# A minibinder against a TetR/AcrR family regulator

The target was a TetR/AcrR family transcriptional regulator from Actinomycetes. Its site was a helical surface combining acidic, aromatic and basic side chains, and the binder was an 85-residue miniprotein that faced these helices with a β-sheet. All structures and binding outcomes described here were computed predictions, and none was measured experimentally.

Target sequence: MSLMARPKEQAARRQELVAAAGRAIVERGVRGLRVKDVAAQAGISAGLVSYYYPDLGDLLVDVHEHSVDRFYWSRMRQVEGVPDSPGRLRALAGGGLPSGPDDELCLMLYELHLHAARDRTHAALMTSLFDREVSLYVMVLQQGEAAGELVLAAPALDVATNAVALEDAYGLHIVARNTRVDPRRARVLLLSYLAQATGADLGSGDELASSARTTPRDAQG

Starting binder: MLTVEELREQVKENVIKLIRELNLSPEDAGTVKGVELKMSDGTKVKILSLRVFSGKDPVSVLVRTPDGDAYAFFLDVPLKEVLKQ

Backbone model:
């Protein structure tokens, strides 16, 4: 009956379909996404997509899980290589925001975020992403407090929760092309909040210390 | 009638058993999709996803309870001890 592929080969093909579905979500959004949209991105027939994923909803879950994993690991790796707490906070702030309006991973996560309102499995995945992001901040904040490098103005969980909320809000504006909130401006605002919450000097010098030299992103043309 | 923390701990115990008994690797973890775990109160939860990472991080598991709720847990699994035969 099914003499197609061995488990490892089937897993590799599912990974290819997950990537294609991610691209389809970036181009068309989640609402109204069809098997044919995934097939077009993967360069294969809709029938073959349905063979691996008879339920498109299962493919969306796999896309969401993969996206959460990529986001978390990217940020964790950036923090792990940094020796001091102010540097770790700067790395978190840099890694928590989209690189620009065409940041595919962030676009995909926001599309799936809205889908979570209608699906309990996707809601659990969004809660999981939130928990992972908060945990990264809590870890850095607690390490910095223990090392005497940070003096927290509020409990670490509250600071972390607020930081993640700011990342989510600024990221939404970035991908939505809000001219008042570009990636550089968002990073400055996030670092400013973290500096106030931790007592740390988080300006690398130039952008925060030289605010008078800032090119206003909000200059209306 | 398990609390979320009780569910998490029982899922963790079952996942450790699965990893050990099946000698799961990151490449093989997907084969347990659809497996049902039986909780102490008789509740059966279905694995929607299991991911196992070597050398760095805990196990990630996504389960669904019979009432349609879903839970995504990060499990602090001692992989070195679990995979030691």
């Amino acid at each position: 009956m099914s003499l197609m592929a061995r488990p490892k080969e089937q897993a590799a093909r599912r990974q290819e379909l997950v990537a294609a579905a991610g691209r389809a979500i970036v181009e068309r959004g989640v609402r109204g996404l069809r098997v044919k949209d995934v097939a077009a991105q993967a360069g294969i027939s809709a029938g073959l997509v349905s063979y691996y994923y008879p339920d498109l909803g299962d493919l969306l879950v796999d896309v969401h899980e993969h996206s959460v994993d990529r986001f978390y690991w990217s940020r964790m790796r950036q923090v792990e290589g940094v020796p001091d707490s102010p540097g770790r906070l700067r790395a978190l702030a840099g890694g928590g925001l989209p690189s620009g309006p065409d940041d595919e991973l962030c676009l995909m996560l926001y599309e799936l975020h809205l889908h979570a309102a209608r699906d309990r499995t996707h809601a659990a995945l969004m809660t999981s992403l939130f928990d992972r992001e908060v945990s990264l901040y809590v870890m850095v904040l607690q390490q910095g407090e223990a090392a005497g490098e940070l003096v927290l103005a509020a409990p670490a969980l509250d600071v972390a929760t607020n930081a993640v909320a700011l990342e989510d809000a600024y990221g939404l504006h970035i991908v939505a092309r809000n001219t008042r909130v570009d990636p550089r401006r968002a990073r400055v605002l996030l670092l400013s909040y973290l500096a106030q919450a931790t007592g740390a000097d988080l300006g690398s010098g130039d952008e925060l210390a030289s605010s008078a030299r800032t090119t206003p992103r909000d200059a209306q043309g | 009638m398990l609390t979320v923390e009780e569910l998490r701990e029982q899922v963790k115990e079952n996942v450790i058993k699965l990893i050990r008994e099946l000698n799961l690797s990151p490449e093989d973890a997907g084969t347990v999709k659809g497996v049902e775990l039986k909780m102490s109160d008789g509740t059966k939860v279905k694995i929607l996803s299991l991911r196992v990472f070597s050398g760095k991080d805990p196990v990630s598991v996504l389960v669904r309870t019979p009432d349609g709720d879903a839970y995504a847990f990060f499990l602090d699994v001692p992989l070195k001890e679990v995979l030691k035969q």

In the starting model, the binder's second strand lay against target E65 and D69, and the following loop reached target W73. The third and fourth strands and their connecting loop met target R120, T121 and R132. Each step introduced one or more mutations into the template, meaning the best binder found up to that point.

## The sheet and loop around target W73

The first step, D76N, altered a fourth-strand aspartate that had no lasting contact with the target. Carrying this mutation, the modelled complex appeared far more stable than the starting one, and the variant became the template. Binder N76 also made no lasting contact, but binder S60 gained a hydrogen bond to target R132. Removing the negative charge may have helped indirectly, although the contacts did not show how.

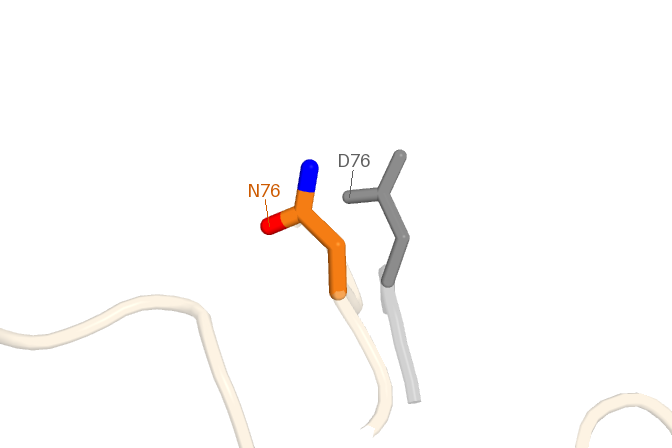
D76N, with no target residue near enough to draw; close-ups show the old side chain in gray, the new one in orange and target residues in blue. These views use one predicted model apiece and draw its polar contacts as dashes; the discussion ignores those that don't recur across predictions.

K56R+P58H changed a loop lysine and a third-strand proline, both resting on target W73. With this pair introduced, binding was predicted to improve, and both mutations were carried forward. Binder R56 and H58 stayed on the tryptophan, and R56 added a salt bridge to target E80 despite lying near the like-charged target R77. Arginine's long, flat-ended side chain probably suited an aromatic ring with an acid beyond it, but the step did not separate the two mutations.

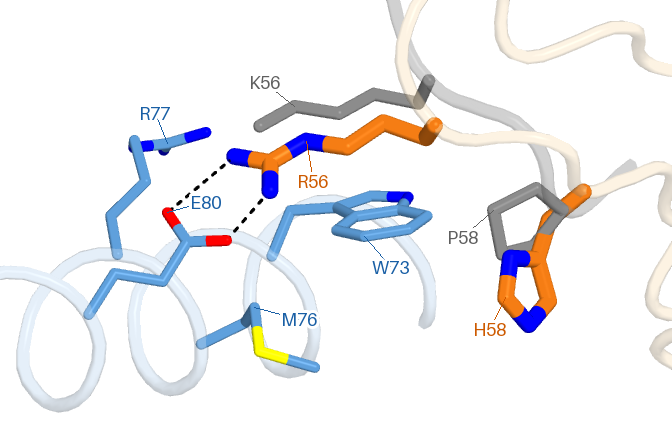
K56R+P58H beside target W73, M76, R77 and E80.

R56V+N76A replaced that arginine, which spanned target W73 and E80, along with the non-contacting asparagine. The variant's predicted grip was far looser than the template's, and it was set aside. Binder V56 still touched target W73 but formed no salt bridge, while binder A76 made no steady contact. The missing charge pair was a plausible cause, although an indirect effect of N76A could not be excluded.

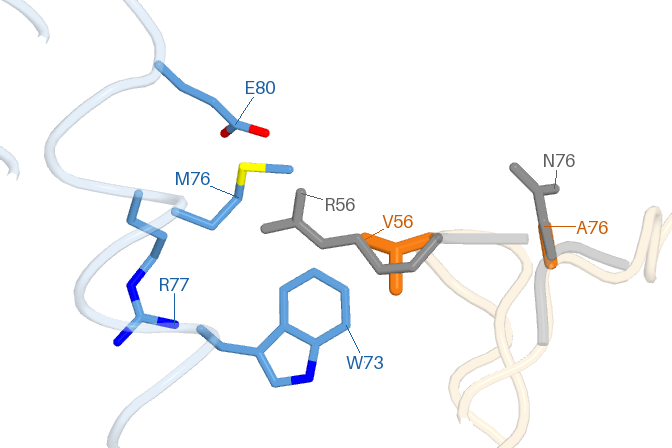
R56V+N76A with target W73, M76, R77 and E80.

F53I+R56M exchanged the same arginine and a second-strand phenylalanine that lay against target D69 and W73. The pair was a large loss for predicted binding, so the template stood. Binder I53 reached only target W73, and binder M56 held no persistent contact. Both mutations thinned the interface around the tryptophan, and either could have contributed.

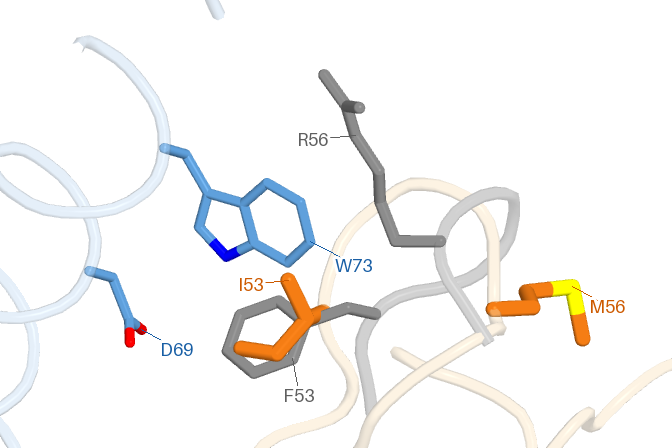
F53I+R56M near target D69 and W73, with the old binder laid onto the new pose.

## The strands facing target T121 and R132

A70W put a tryptophan in place of a fourth-strand alanine that sat against target T121. With it, the computed complex appeared much less stable than the template, and the mutation was dropped. Binder W70 touched target R120 as well as T121, but the hydrogen bond from binder R64 to target T121 disappeared. The bulky ring probably disturbed a close fit between sheet and helix.

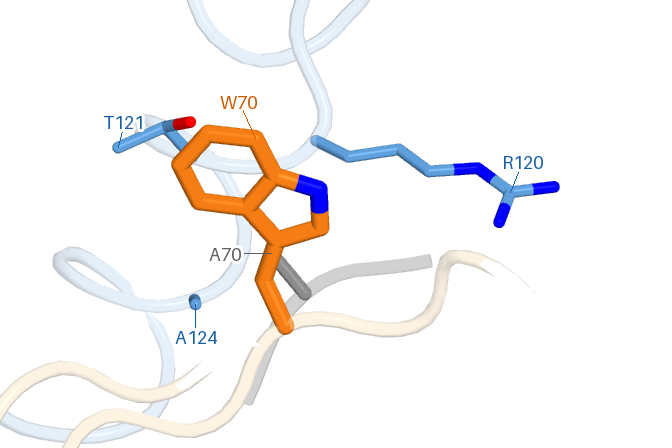
A70W facing target R120, T121 and A124.

L48Y changed a second-strand leucine that only grazed target T121. With tyrosine introduced, binding was expected to stay about the same, and the template kept its leucine. Binder Y48 formed a hydrogen bond to target D58 and leaned on target V61. These added contacts brought no evident benefit, for reasons the structure left unclear.

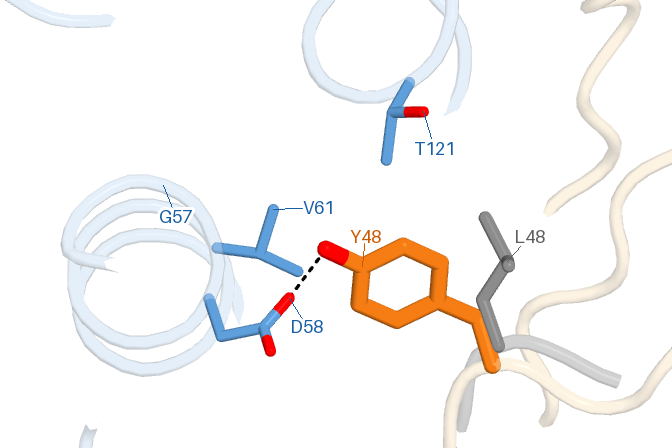
L48Y among target G57, D58, V61 and T121.

F74A removed a fourth-strand ring that nestled against target Y72, W73 and R132. The variant's modelled hold was far looser than before, and it was not retained. Binder A74 touched only target R132, and binder S60 lost its hydrogen bond to that arginine. A methyl group was presumably too small to fill the space beside the target's aromatic side chains.

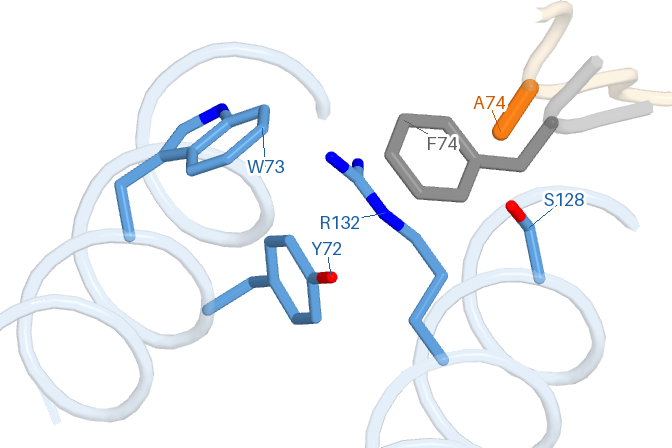
F74A with target Y72, W73, S128 and R132.

A70L returned to the alanine lying on target T121. The mutation was a large loss for computed binding and was discarded. Binder L70 contacted target R120 and T121, but target T121 lost both its packing with binder L62 and its hydrogen bond with binder R64. As with tryptophan, extra volume seemed to displace neighbouring contacts, which suggested that size mattered more here than aromatic character.

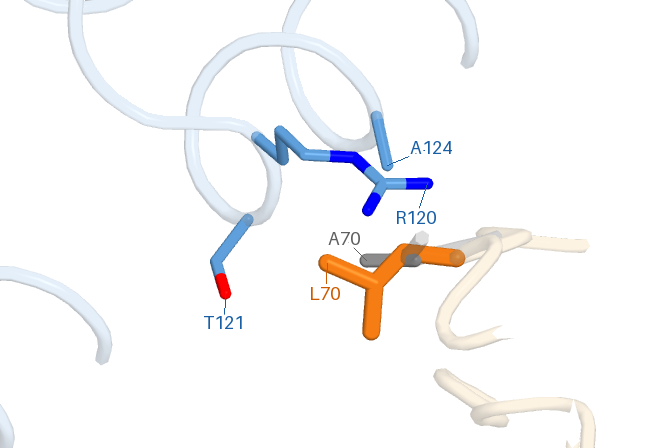
A70L facing target R120, T121 and A124.

R56K+A70T restored lysine where arginine had engaged target W73 and E80, and put threonine in place of the alanine on target T121. The predicted complex appeared less stable than the template, which was kept. Binder K56 touched target W73 without the salt bridge, while binder T70 met target R120, T121 and A124. Positive charge alone seemed insufficient to engage target E80, and the branched threonine may have crowded the helix, but their shares could not be separated.

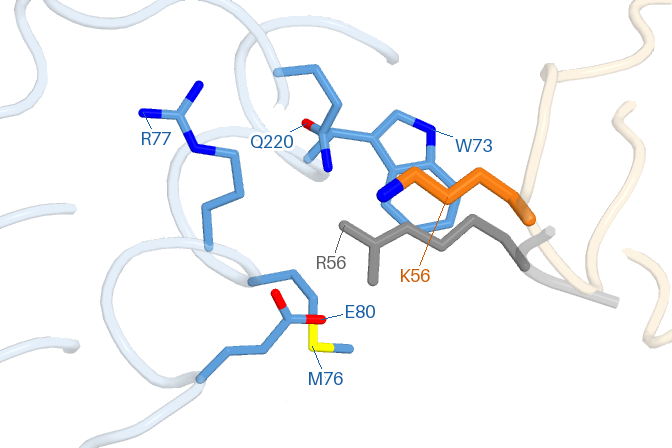
R56K with target W73, M76, R77, E80 and Q220.

F74Q substituted a polar amide for the ring that contacted target Y72, W73 and R132. Once glutamine was introduced, binding was predicted to weaken, and phenylalanine remained in the template. Binder Q74 lay along target R132 and hydrogen-bonded to it and to target S128, while binder E27 gained a contact with target P7. However, position 74 no longer met the target's aromatic rings, binder F53 left target W73, and binder S60 lost its bond to target R132. The new polar contacts apparently made up for only part of the ring's packing.

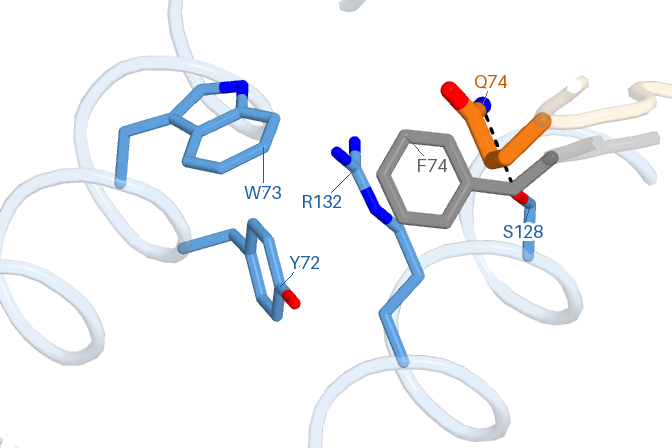
F74Q with target Y72, W73, S128 and R132.

## The acidic patch and its neighbours

K33Y+R51N replaced two basic residues. Binder K33, in a loop, had formed a salt bridge with target D58. Binder R51, on the second strand, had lain across target E65 and H66, hydrogen-bonded to that histidine and paired with target D69. The variant's predicted grip was looser than before, and it was not adopted. The pose shifted: binder Y33 touched target R6 and hydrogen-bonded to target D58, binder N51 bonded to target E65, and binder S60 parted from target R132. Neutral side chains probably complemented this acidic surface less well than positive ones.

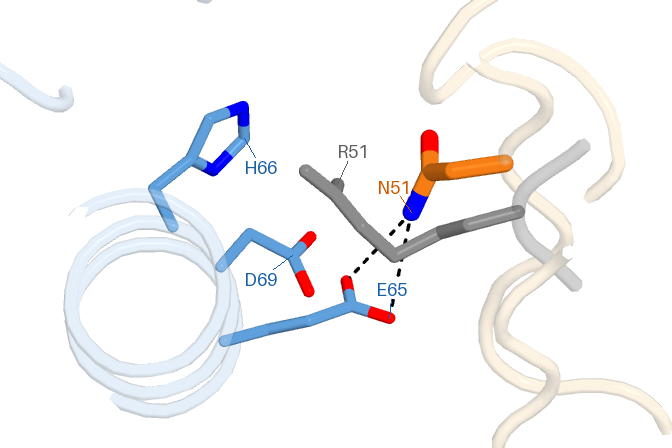
The R51N mutation of K33Y+R51N, beside target E65, H66 and D69.

R51E reversed the charge of the arginine that engaged target E65, H66 and D69. It was a loss for predicted binding, leaving the template unchanged. Binder E51 still rested against target E65, but its carboxylate now sat close to those of target E65 and D69. Trading a salt bridge and a hydrogen bond for repulsion was the likely cost.

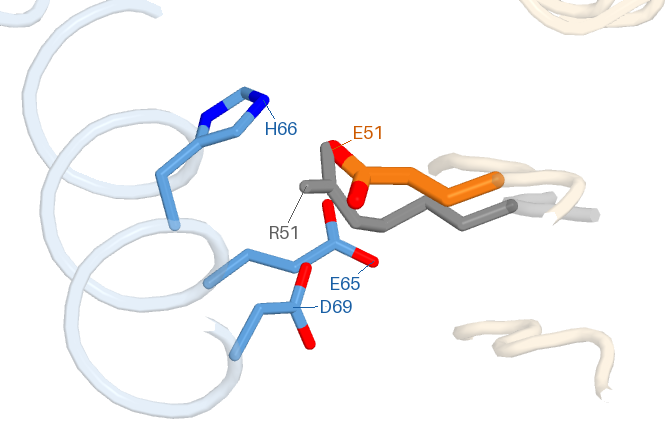
R51E beside target E65, H66 and D69.

R56V+R64T shortened the loop arginine on target W73 and E80, and the third-strand arginine that hydrogen-bonded to target T121. Carrying both mutations, the modelled complex appeared far less stable than the template, and neither was kept. Binder V56 retained only the tryptophan contact, and binder T64 scarcely reached target T121. Polar anchors lost in separate parts of the interface probably explained the result, although their individual effects remained unresolved.

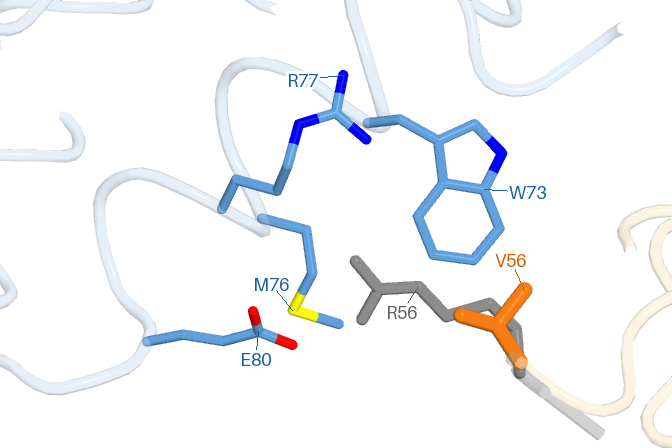
R56V with target W73, M76, R77 and E80.

L48M+F53I altered the leucine that brushed target T121 and the phenylalanine lying on target D69 and W73. With these introduced, binding was expected to weaken, so the template stood. Binder M48 had no stable contact, and binder I53 again touched target W73 but not D69. Because position 48 had tolerated tyrosine, the missing phenyl ring was the likelier cause, though F53I was never tested alone.

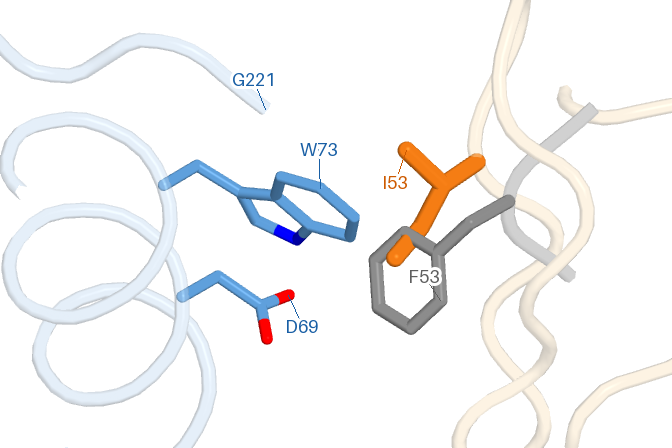
F53I near target D69, W73 and G221.

R51N was next made by itself, replacing the arginine that spanned target E65, H66 and D69. The variant's computed hold was looser than the template's, and it was set aside. Binder N51 hydrogen-bonded to target E65 but had no salt bridge to target D69. The links from binder K33 to target D58 and from binder S60 to target R132 also disappeared. Since neutral and acidic replacements both fell short, the arginine's positive charge and reach appeared valuable in themselves.

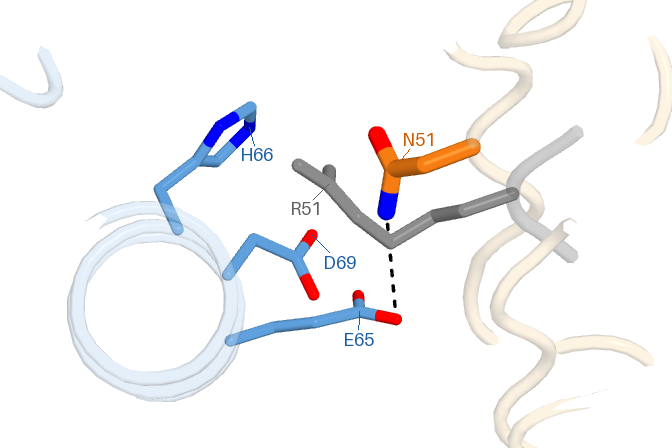
R51N alone, beside target E65, H66 and D69.

R51N+R56M removed the arginines paired with target D69 and E80, respectively. The combination was a large loss for modelled binding and was discarded. Binder N51 only skimmed target E65, binder M56 made no lasting contact, and binder S60 lost its bond to target R132. The setback exceeded that of R51N alone, which suggested that binder R56 made a contribution of its own.

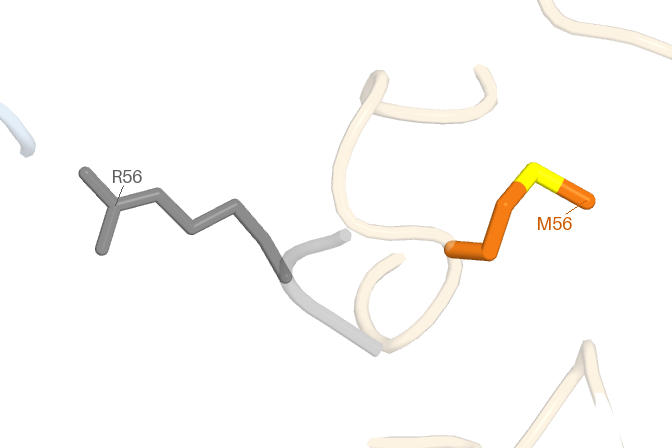
R56M, with the old binder laid onto the new pose and no target residue near enough to draw.

H58Q changed the third-strand histidine that rested on target W73. Carrying glutamine, the predicted complex appeared less stable than the template, and histidine was retained. Binder Q58 still touched the tryptophan, but the bond between binder S60 and target R132 was absent. A rigid ring may have seated this strand better than a flexible amide did.

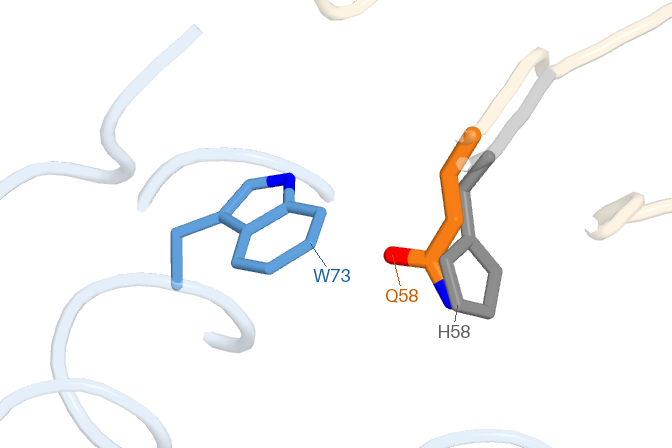
H58Q against target W73.

## The interface as a whole

The best design was D76N+K56R+P58H, the template established in the second step, and it was predicted to bind far better than the starting binder. Its interface was modelled with confidence.

Final binder: MLTVEELREQVKENVIKLIRELNLSPEDAGTVKGVELKMSDGTKVKILSLRVFSGRDHVSVLVRTPDGDAYAFFLNVPLKEVLKQ

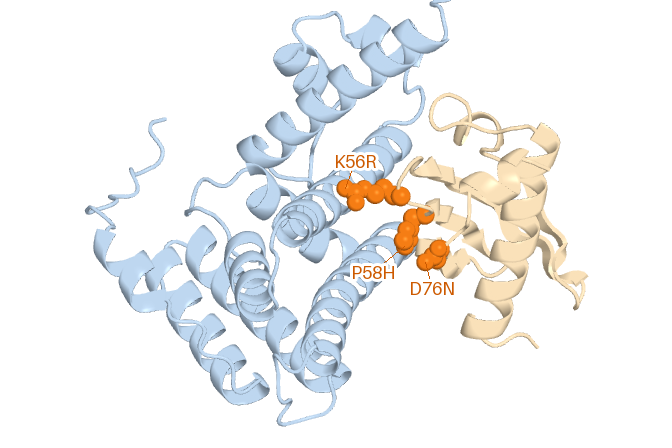
The whole final complex, with the target in pale blue, the binder in pale orange and the side chains that differ from the start as orange spheres.

The predictions favored long, positive side chains opposite the target's acids, with binder R51 paired to target D69 and binder R56 to target E80. They also favored rings around target W73, supplied by binder F53, H58 and F74, the last of which also met target Y72 and R132. Single mutations supported the preferences at binder positions 51, 58 and 74, whereas the evidence at 53 and 56 came from paired changes. At binder position 76, neutral asparagine was strongly preferred to aspartate despite making no steady contact.

Opposite target T121, the predictions favored a small residue, binder A70, which appeared to leave room for binder L62 to pack and R64 to hydrogen-bond. Polar links from binder K33 to target D58, binder S49 to target E65, binder S60 to target R132, and binder D67 and D69 to target R120 rounded out the interface, although none was tested in isolation. Binder position 48 tolerated tyrosine without benefit. The binder changes to avoid, according to the models, were bulk at 70, a neutral or acidic residue at 51, a shorter or uncharged one at 56, and the loss of a ring at 53, 58 or 74.